# Substitutions in an antibody Fv designed against a plant cupin

The target was an (S)-ureidoglycine aminohydrolase cupin domain-containing protein from flowering plants: MASSTTESSSSSNLRIVVQKNPSESQLNELGIKSWPKWGCSPGKYQLKFDAQETCYLLRGKVKVYPKNSSDETVEFGAGDLVIIPKGLSCTWDVSVAVDKHYKFDSS

The starting antibody Fv had this sequence: VH: QVQLQQSGSELVRPGASVKLSCKASGYTSTGYAIHWVKQRPGQGLEWIGTISLNSGSPYYDEKFKNKATLTVDTSSSTAFMQLSSLTSEDSAVYFCTRGPHPYIVNGTAIYWGQGTLVTVSA VL: QAVVTQESALTTSPGETVTLTCRSSTGAITEDQIVNWVQEKPDHFFTGLIGDTTNRQPGVPARFSGSLIGHKAALTITGAQTEDESVYFCALLRAGRWVFGGGTKLTVL

A model of the two together, with the target as the first chain:
């Protein structure tokens, strides 16, 4: 990715990272089975992340609309490892019920 | 309409364990969690930990990791907190609350149980 | 570790407007954070008042409002009533953990 064109705004660094189908080895190294679990039914939810969250979806289908970035919708679902940045406010449009492991980073 | 009904007061000896219950009735949602809170006389509130009624997966404040064990029975919508190795420092009123999971802000109706008094006395 | 600070006590009169504040030791409370306000009445009777800094809970009288003022979260009671005499706690969500303030005792005379 070319680095110079994306730094015109102070809010431009809030990106959700999605890794599709991470290896079992990677999941074991992260220790995701020891992380707390969370789930929700289909619906629209407003969320605020005051810390970075890493999560792994066991079930779900989610479309995310970041509050301050109308062009950056993100989709993820079952089998995805997702990193959500500190400071993100967004709407989750959940079409399939979510069941995930999650962990907040305290920095 | 949502009610959180907690178990009755406990008088227990040092070194014992106690298991408190919190039954949610009325309307329950998988997007909410049960939080447990401690209030000692003349002191503020301390968050102990949180458990999802849906997943049964708890997480704790570090101060309470070796004191409290949170579980759920999802079929009865009941959350439990076991306090182990009781000392006089554990004498308090313990509340369950239903509130948002850590980051969900819409639909954040917050309900509190009536509290359970635990008295640890030799 | 974050410390959340509230006025220990405030006094107002029926019909007056009073504002309670909630401050974090780690810096300004911003719109990216979640603040809840809870009322404690005698015999440990707790009622949620405000969620997510500004959202009045069902059944809470309209005289209660939540806001951000400068670096702090605020609970404002417009036209205080004698039944508003209570202890009010704010709670700040930090990285999945709730941190409670020490509570403000409001007296209405």
């Amino acid at each position: 990715m070319a680095s110079s064109t994306t730094e015109s705004s102070s809010s431009s660094n809030l990106r959700i990272v999605v890794q599709k189908n991470p290896s079992e080895s990677q999941l074991n190294e992260l220790g995701i089975k020891s992380w707390p679990k969370w789930g929700c039914s289909p619906g629209k939810y407003q969320l605020k992340f005051d810390a970075q969250e890493t999560c792994y979806l066991l079930r779900g289908k989610v479309k995310v609309y970041p509050k301050n970035s109308s062009d950056e919708t993100v989709e993820f679902g079952a089998g995805d490892l997702v990193i959500i940045p500190k400071g993100l406010s967004c709407t989750w449009d959940v079409s399939v019920a979510v069941d995930k492991h999650y962990k907040f980073d305290s920095s | 309409q949502v009610q959180l009904q907690q178990s009755g007061s406990e008088l227990v000896r040092p070194g014992a364990s106690v298991k408190l219950s919190c039954k949610a009735s009325g309307y329950t949602s998988t997007g909410y969690a049960i939080h447990w809170v401690k209030q000692r006389p003349g002191q503020g509130l301390e968050w102990i930990g949180t458990i999802s009624l849906n997943s049964g997966s708890p997480y704790y404040d570090e101060k309470f990791k070796n004191k409290a064990t949170l579980t759920v029975d999802t079929s009865s919508s009941t959350a439990f907190m076991q306090l182990s190795s009781l000392t006089s420092e554990d004498s308090a009123v313990y509340f369950c609350t239903r509130g948002p999971h850590p980051y969900i802000v819409n639909g954040t109706a917050i309900y509190w149980g009536q509290g359970t008094l635990v008295t640890v006395s030799a | 570790q974050a410390v959340v600070t509230q006025e220990s006590a405030l006094t107002t009169s029926p019909g007056e407007t009073v504002t309670l504040t909630c401050r974090s030791s780690t810096g300004a409370i911003t719109e990216d954070q979640i603040v809840n306000w809870v009322q404690e009445k005698p015999d440990h009777f707790f009622t949620g008042l405000i969620g997510d800094t500004t959202n009045r809970q069902p059944g809470v009288p309209a005289r209660f409002s939540g806001s951000l003022i400068g670096h702090k979260a605020a609970l404002t009671i417009t036209g205080a009533q004698t039944e508003d005499e209570s202890v009010y706690f704010c709670a700040l969500l930090r990285a999945g953990r709730w941190v409670f303030g020490g509570g403000t005792k409001l007296t209405v005379l």

The site lay mainly along the target strands bearing Lys37, Trp38 and Lys44 to Phe49. Heavy-chain CDR-H3 ran beside residues 46 to 48, pairing backbone to backbone and laying side chains against Trp38, Tyr45, Leu47, Phe49 and Phe104. CDR-H2 reached target Pro36 and Lys37, while the light chain met Lys48 and Asp50.

All structures and binding effects here were computed, and none was measured. Numbering is sequential along each chain. Each mutant was built on and compared with the reference, meaning the best design up to that point.

## Mutant 1

Heavy-chain Y59F with light-chain E31L left predicted binding about the same, and the starting design remained the reference.

In CDR-H2, Phe59 lacked the contact Tyr59 had made with target Pro36. In CDR-L1, Leu31 kept the hydrogen bond to target Lys48, which came from the antibody backbone and needed no acidic side chain. Heavy-chain Thr30 gained a hydrogen bond to target Ser41. Either these changes mattered little or they cancelled.

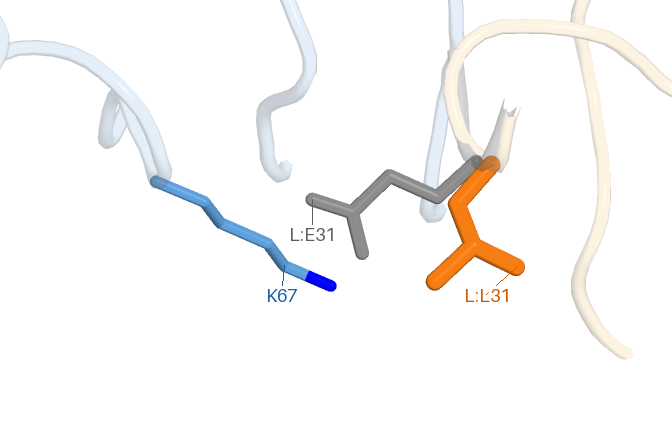
Light-chain E31L is shown with target Lys67, with the old side chain in gray, the new one in orange and the target in blue. Each close-up shows one of several predicted models, with close polar atoms joined by dashes; the text counts only contacts that most of the models share.

## Mutant 2

Heavy-chain S55D with light-chain G96V was predicted to bind far worse, and neither was kept.

Ser55 in CDR-H2 had grazed target Lys37, and Gly96 in CDR-L3 had grazed target Asp50 and Phe104. The mutant could not be placed reliably on the target, so its contacts offered no explanation. The added charge may have been unwelcome, or the branched valine may have strained a loop shaped around glycine.

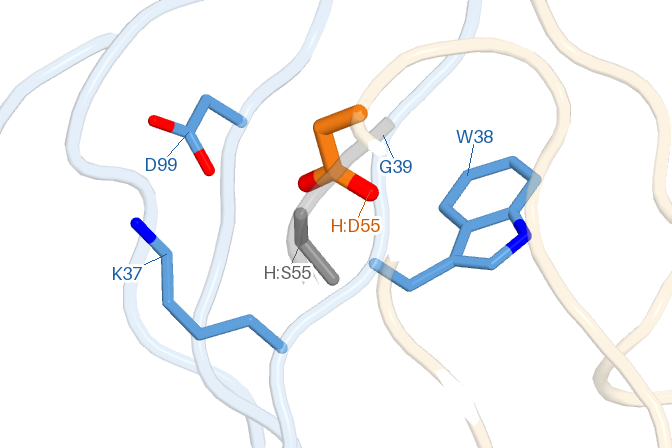
Heavy-chain S55D is shown with target Lys37, Trp38, Gly39 and Asp99.

## Mutant 3

Heavy-chain N54F with light-chain D32S was predicted to bind better and became the reference.

Asn54 in CDR-H2 had made no lasting contact, whereas Phe54 lay across target Gly39, Cys40 and Ser41. Such small residues leave room for a flat ring to approach the backbone. In CDR-L1, Asp32 had only brushed target Lys48, Asp50 and Gly87, while Ser32 settled against Gly87 and removed a negative charge near Asp50. Either substitution could have supplied the gain.

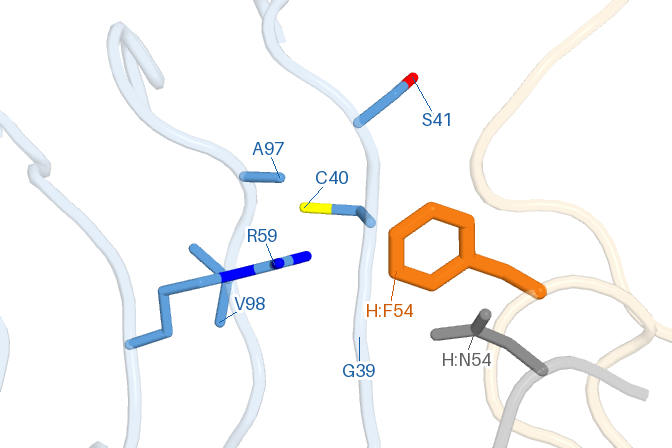
Heavy-chain N54F is shown with target Gly39, Cys40, Ser41, Ala97 and Val98.

## Mutant 4

Heavy-chain G31Y with light-chain I34Y was less likely to bind, by the model, and was dropped.

Tyr31 in CDR-H1 leaned on target Trp38 and Tyr45, where glycine had only skimmed Cys40 and Tyr45. Tyr34 in CDR-L1 kept isoleucine's contact with target Lys48 and added a hydrogen bond to its backbone. Heavy-chain Thr30 lost contact with target Ser41. The contacts did not readily explain the decline, although fitting in the large rings may have carried a cost.

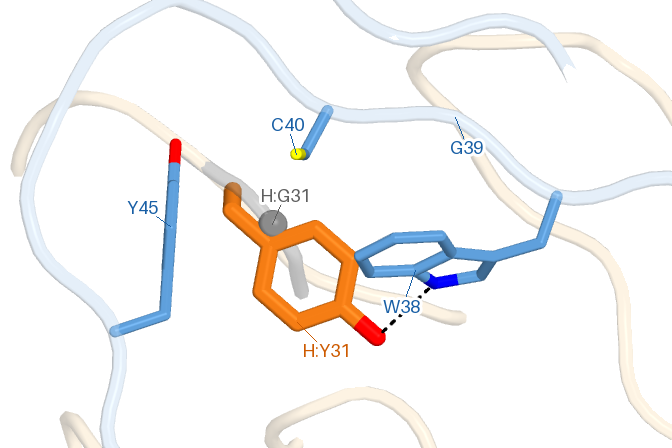
Heavy-chain G31Y is shown with target Trp38, Gly39, Cys40 and Tyr45.

## Mutant 5

Heavy-chain F54L and Y103F together were predicted to destabilize the complex severely, so the reference stood.

Tyr103 in CDR-H3 had nestled among target Trp38, Leu47, Phe49 and Phe104 while hydrogen bonding to Glu53 and Lys100. Phe103 kept the backbone pairing with Lys48 and contact with Trp38 and Phe104, but lost the rest. The missing hydroxyl probably mattered, since it suits a greasy pocket that also holds charged groups. Leu54 may have contributed, as it covered target Gly39 and Cys40 but, along with heavy-chain Thr30, no longer reached Ser41.

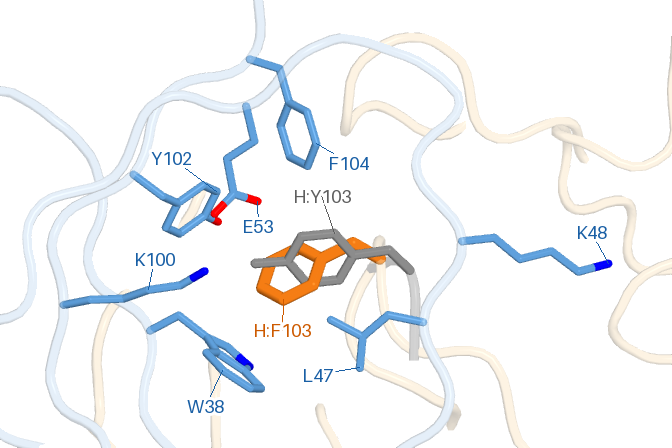
Heavy-chain Y103F is shown with target Trp38, Leu47, Lys48, Glu53, Lys100, Tyr102 and Phe104.

## Mutant 6

Heavy-chain S52A with light-chain D52Y was expected to hurt binding badly and was set aside.

Heavy-chain Ser52 in CDR-H2 had been at the margin of target Gly39. Light-chain Asp52 in CDR-L2 had formed a salt bridge with target Lys48. The model found no dependable arrangement for this complex. Replacing the lysine's charge partner with a bulky neutral ring seemed the likelier cause.

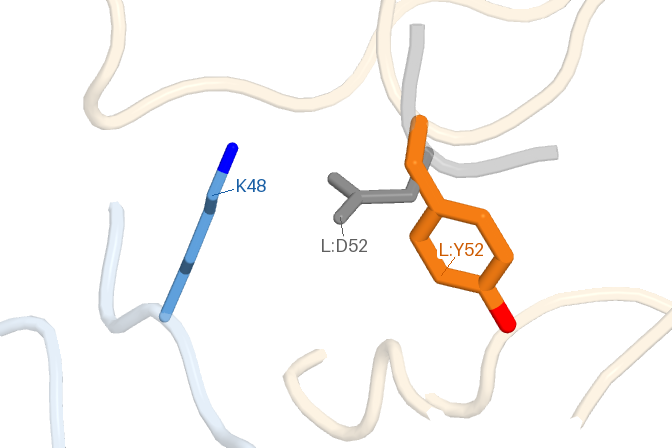
Light-chain D52Y is shown with target Lys48.

## Mutant 7

Heavy-chain Y59L with light-chain D52Q was predicted to bind much worse, leaving the reference unchanged.

Tyr59 had only glanced against target Pro36 and Tyr102, and Leu59 still glanced against Tyr102. Light-chain Gln52, however, lost the salt bridge to Lys48 and found no other stable contact. Glutamine is polar but uncharged, so this result, like mutant 6, suggested that the lysine needed an acidic partner.

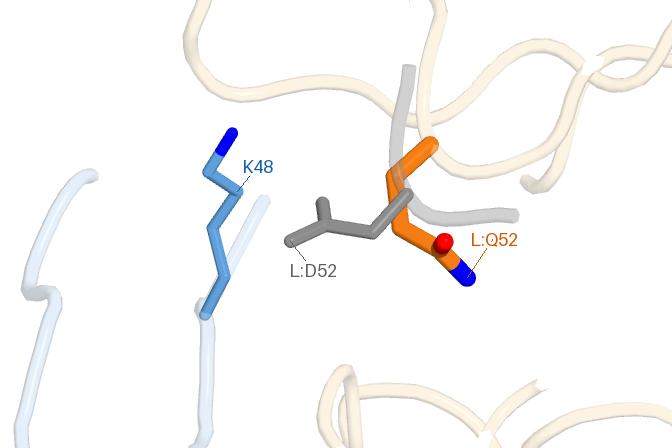
Light-chain D52Q is shown with target Lys48.

## Mutant 8

Heavy-chain S55A and N106D made no appreciable difference to predicted binding and were not adopted.

Ala55 skimmed target Lys37, Trp38 and Gly39 just as serine had. In CDR-H3, Asp106, nearly the same shape as asparagine, kept its contact with target Gln46 and the hydrogen bond to that residue's backbone, but left Tyr45. Heavy-chain Thr30 lost target Ser41, and light-chain Ile34 lost Lys48. These losses appeared tolerable.

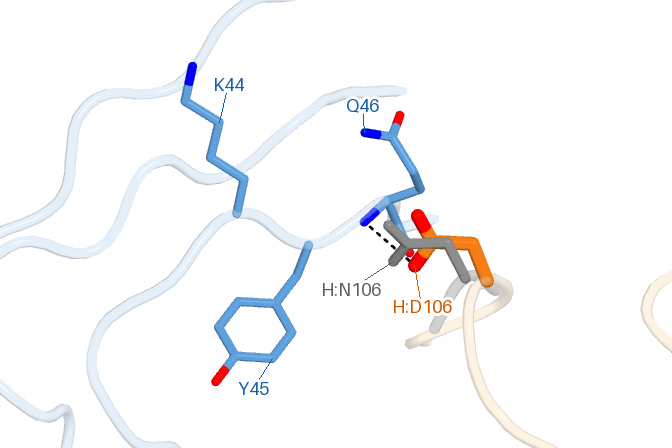
Heavy-chain N106D is shown with target Lys44, Tyr45 and Gln46.

## Mutant 9

Heavy-chain S52N with light-chain Q33N was more likely to bind, by the model, and both were carried into the new reference.

Heavy-chain Asn52 brushed target Trp38 as well as Gly39. In CDR-L1, Gln33 had rested against target Asp50, while the shorter Asn33 only grazed Asp50 and Lys48. Neither formed a firm new interaction, so the contacts left the improvement unexplained.

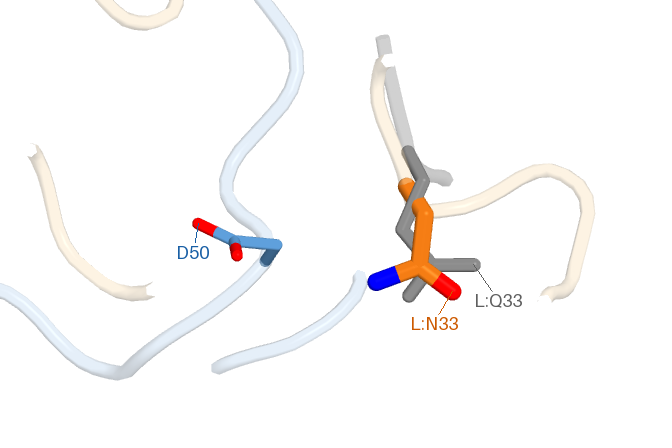
Light-chain Q33N is shown with target Asp50.

## Mutant 10

Heavy-chain A33E and N106Q were predicted to destabilize the complex and were discarded.

Glu33 in CDR-H1 hydrogen bonded to target Trp38, where alanine had made no consistent contact, but heavy-chain Tyr103 lost its contact with that tryptophan. Gln106 still touched target Gln46 but lost both Tyr45 and the hydrogen bond to the Gln46 backbone. Asp106 had kept that bond in mutant 8, so glutamine may have been too long. A charge beside the aromatic cluster could also have been costly.

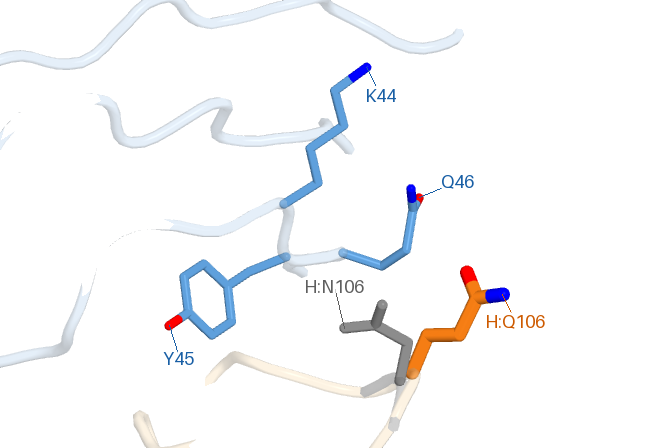
Heavy-chain N106Q is shown with target Lys44, Tyr45 and Gln46.

## Mutant 11

The model rated heavy-chain S57T with H101W less likely to bind, and the reference was retained.

Thr57 in CDR-H2 stayed against target Lys37 but lost serine's hydrogen bond to its backbone. Trp101 in CDR-H3 stayed against target Trp38 but lost histidine's hydrogen bond to it. Both larger side chains preserved contact without the polar interaction, which plausibly accounted for the decline.

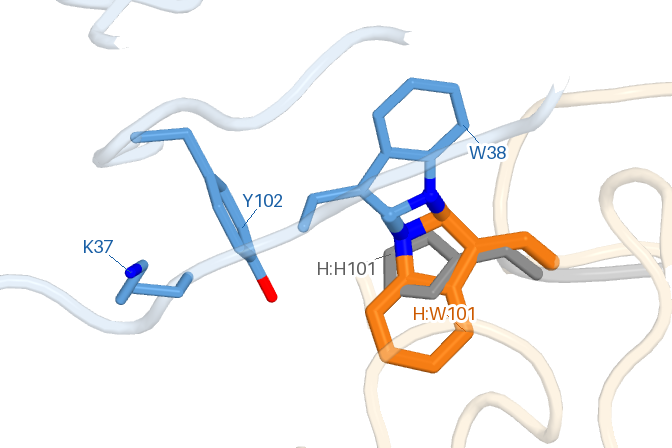
Heavy-chain H101W is shown with target Lys37, Trp38 and Tyr102.

## Mutant 12

Heavy-chain F54S with N106Y was predicted to bind worse and was not kept.

Ser54 traded the ring's cover of target Gly39 and Cys40 for a hydrogen bond to the Gly39 backbone. Tyr106 touched target Tyr45 and Gln46 but, like Gln106, lacked the bond to the Gln46 backbone.

Other CDR-H3 contacts shifted too. Heavy-chain His101 exchanged packing against target Trp38 for a hydrogen bond from its own backbone, Pro102 met target Trp38 and Tyr102, and Val105 left target Lys48. The new contacts apparently did not repay the losses.

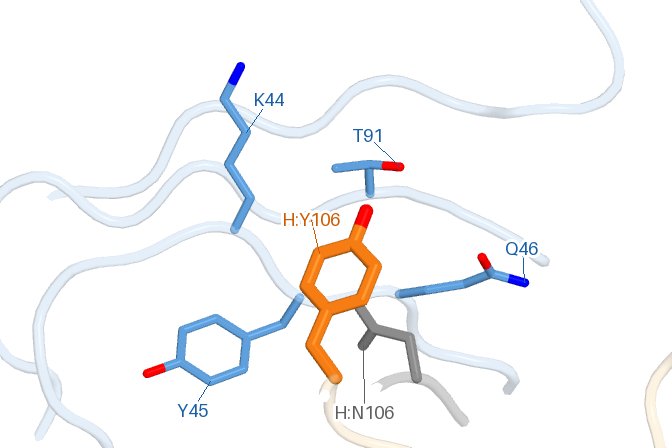
Heavy-chain N106Y is shown with target Lys44, Tyr45, Gln46 and Thr91.

## Mutant 13

Heavy-chain F54S with light-chain A95E was expected to hurt, and the reference stayed in place.

Ser54 touched only target Gly39. In CDR-L3, Ala95 had rested on target Phe104 and hydrogen bonded through its backbone to Asp50. Glu95 lost both and lay against target Ser106, perhaps because it was too long or was repelled by Asp50. Heavy-chain Tyr103 also gave up target Trp38, Leu47 and Glu53 for contacts with Lys48 and Asp50, suggesting that the center of the interface had been disturbed.

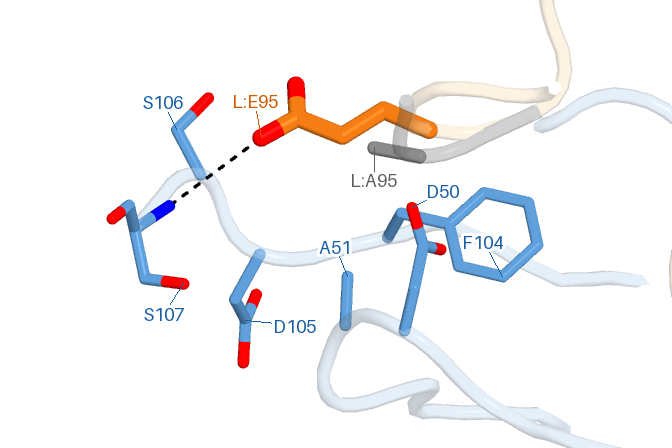
Light-chain A95E is shown with target Asp50, Ala51, Phe104 and Ser106.

## Mutant 14

Predicted binding was worse with heavy-chain F54Y and S55G, and neither went forward.

Tyr54 lay against target Cys40 and Ser41 and no longer covered Gly39. Gly55 lost serine's faint contacts with target residues 37 to 39, although heavy-chain Ser57 gained a backbone pairing with Lys37. The hydroxyl may have displaced the ring, or glycine may have loosened CDR-H2.

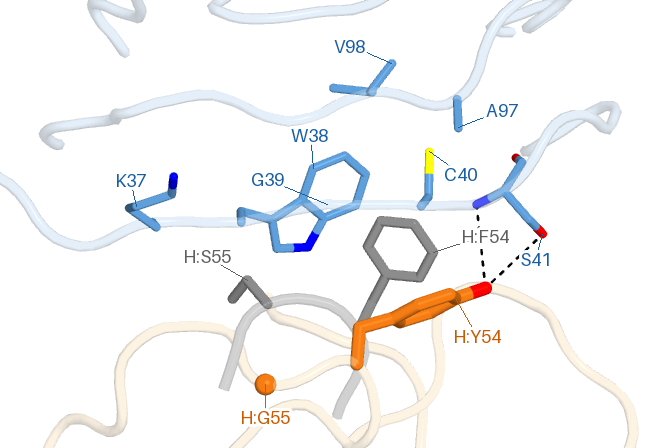
Heavy-chain F54Y and S55G are shown with target Lys37, Trp38, Gly39, Cys40 and Ser41.

## Mutant 15

Heavy-chain F54N with S55W was less likely to bind, by the model, and was dropped.

Restoring Asn54 removed the contact with target Gly39 and Cys40. Trp55 reached Gly39 but not Cys40. An aromatic ring one position along the loop thus seemed unable to stand in for Phe54, though the tryptophan could have carried its own penalty.

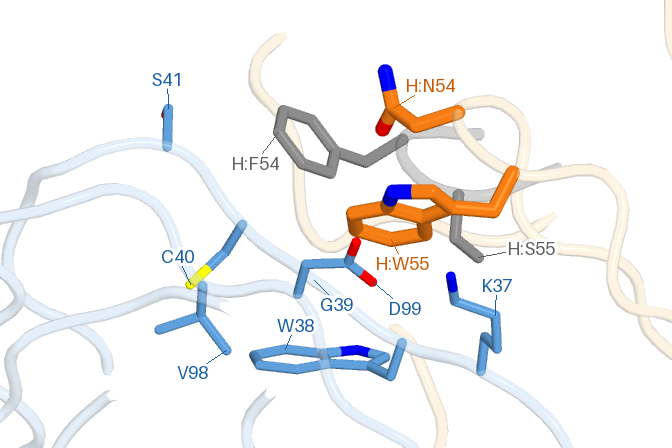
Heavy-chain S55W and F54N are shown with target Lys37, Trp38, Gly39, Cys40 and Ser41.

## Mutant 16

Light-chain D52Q and A95Y were predicted to destabilize the complex greatly, so the reference held.

Gln52 again lost the salt bridge to target Lys48. Tyr95 lay against target Ala51 and Phe104 but lacked the backbone hydrogen bond to Asp50. Every mutant that removed light-chain Asp52 had suffered a large predicted loss, which implicated the salt bridge even though it was never removed alone.

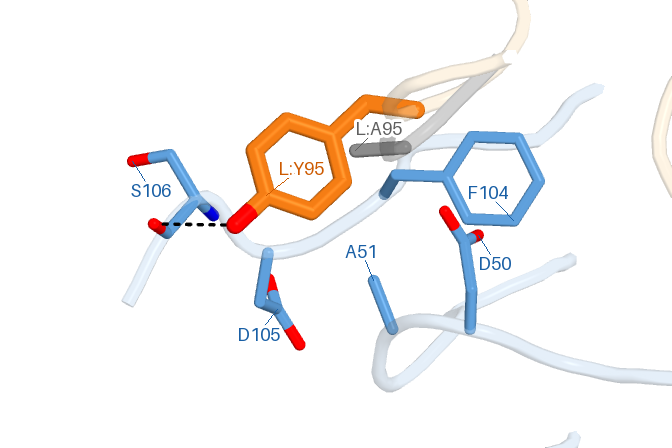
Light-chain A95Y is shown with target Asp50, Ala51, Phe104 and Ser106.

## Mutant 17

Heavy-chain S55R with light-chain A95L was predicted to bind worse and was not adopted.

Where serine had made only faint contacts, Arg55 formed a salt bridge with target Asp99 and a backbone pairing with Gly39, but it also brought positive charge close to Lys37. Leu95 left target Asp50 and Phe104 for Ser106. Glutamate, tyrosine and leucine had all lost the Asp50 hydrogen bond, pointing to size as the shared problem at position 95.

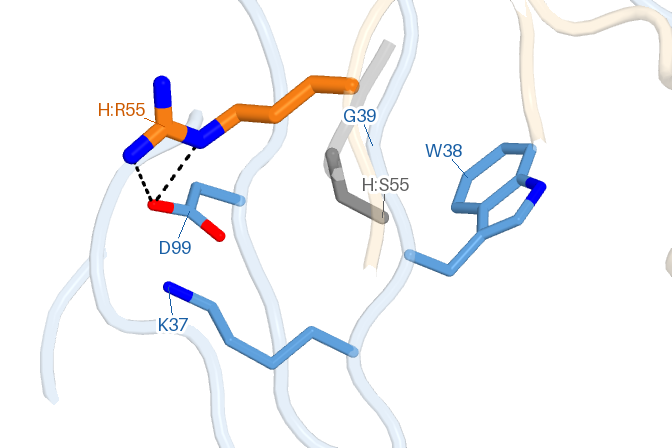
Heavy-chain S55R is shown with target Lys37, Trp38, Gly39 and Asp99.

## The final design and what the target favored

Mutant 9 was the best design overall, carrying heavy-chain S52N and N54F with light-chain D32S and Q33N. It was predicted to bind far better than the start, with moderate confidence in the modelled interface.

Its sequence was: VH: QVQLQQSGSELVRPGASVKLSCKASGYTSTGYAIHWVKQRPGQGLEWIGTINLFSGSPYYDEKFKNKATLTVDTSSSTAFMQLSSLTSEDSAVYFCTRGPHPYIVNGTAIYWGQGTLVTVSA VL: QAVVTQESALTTSPGETVTLTCRSSTGAITESNIVNWVQEKPDHFFTGLIGDTTNRQPGVPARFSGSLIGHKAALTITGAQTEDESVYFCALLRAGRWVFGGGTKLTVL

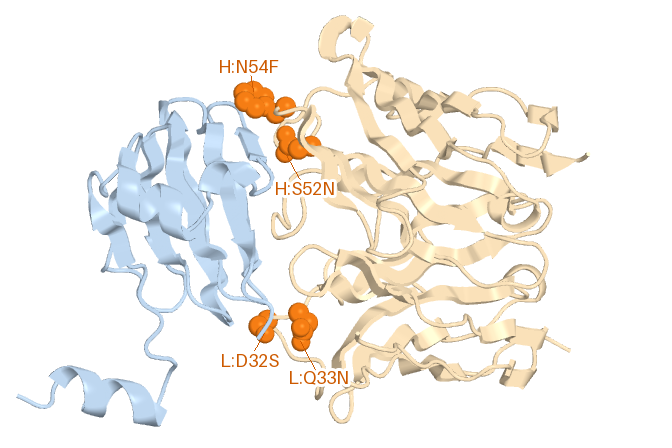
The final complex is shown with the target in pale blue, the antibody in pale orange and the side chains that differ from the start as orange spheres.

Because substitutions came in pairs, preferences at single positions remained inferences. The predictions favored a CDR-H3 paired with the backbone of target Gln46 and Lys48, with heavy-chain Tyr103 filling the hydrophobic pocket and bonding to Glu53 and Lys100. Heavy-chain Ile104 and Val105, never varied, supplied nonpolar contact alongside it. Target Lys48 appeared to need an acid at light-chain 52, and target Gly39 and Cys40 were best covered by phenylalanine at heavy-chain 54.

Around these anchors, the predictions favored compact hydrogen-bonding residues in the heavy chain: Ser57 for target Lys37, His101 for Trp38, and asparagine or aspartate at 106 for the Gln46 backbone. They also favored alanine at light-chain 95 and serine or alanine at heavy-chain 55. The changes to avoid were removing the Tyr103 hydroxyl, neutralizing light-chain Asp52, and adding bulk or charge that displaced an existing hydrogen bond.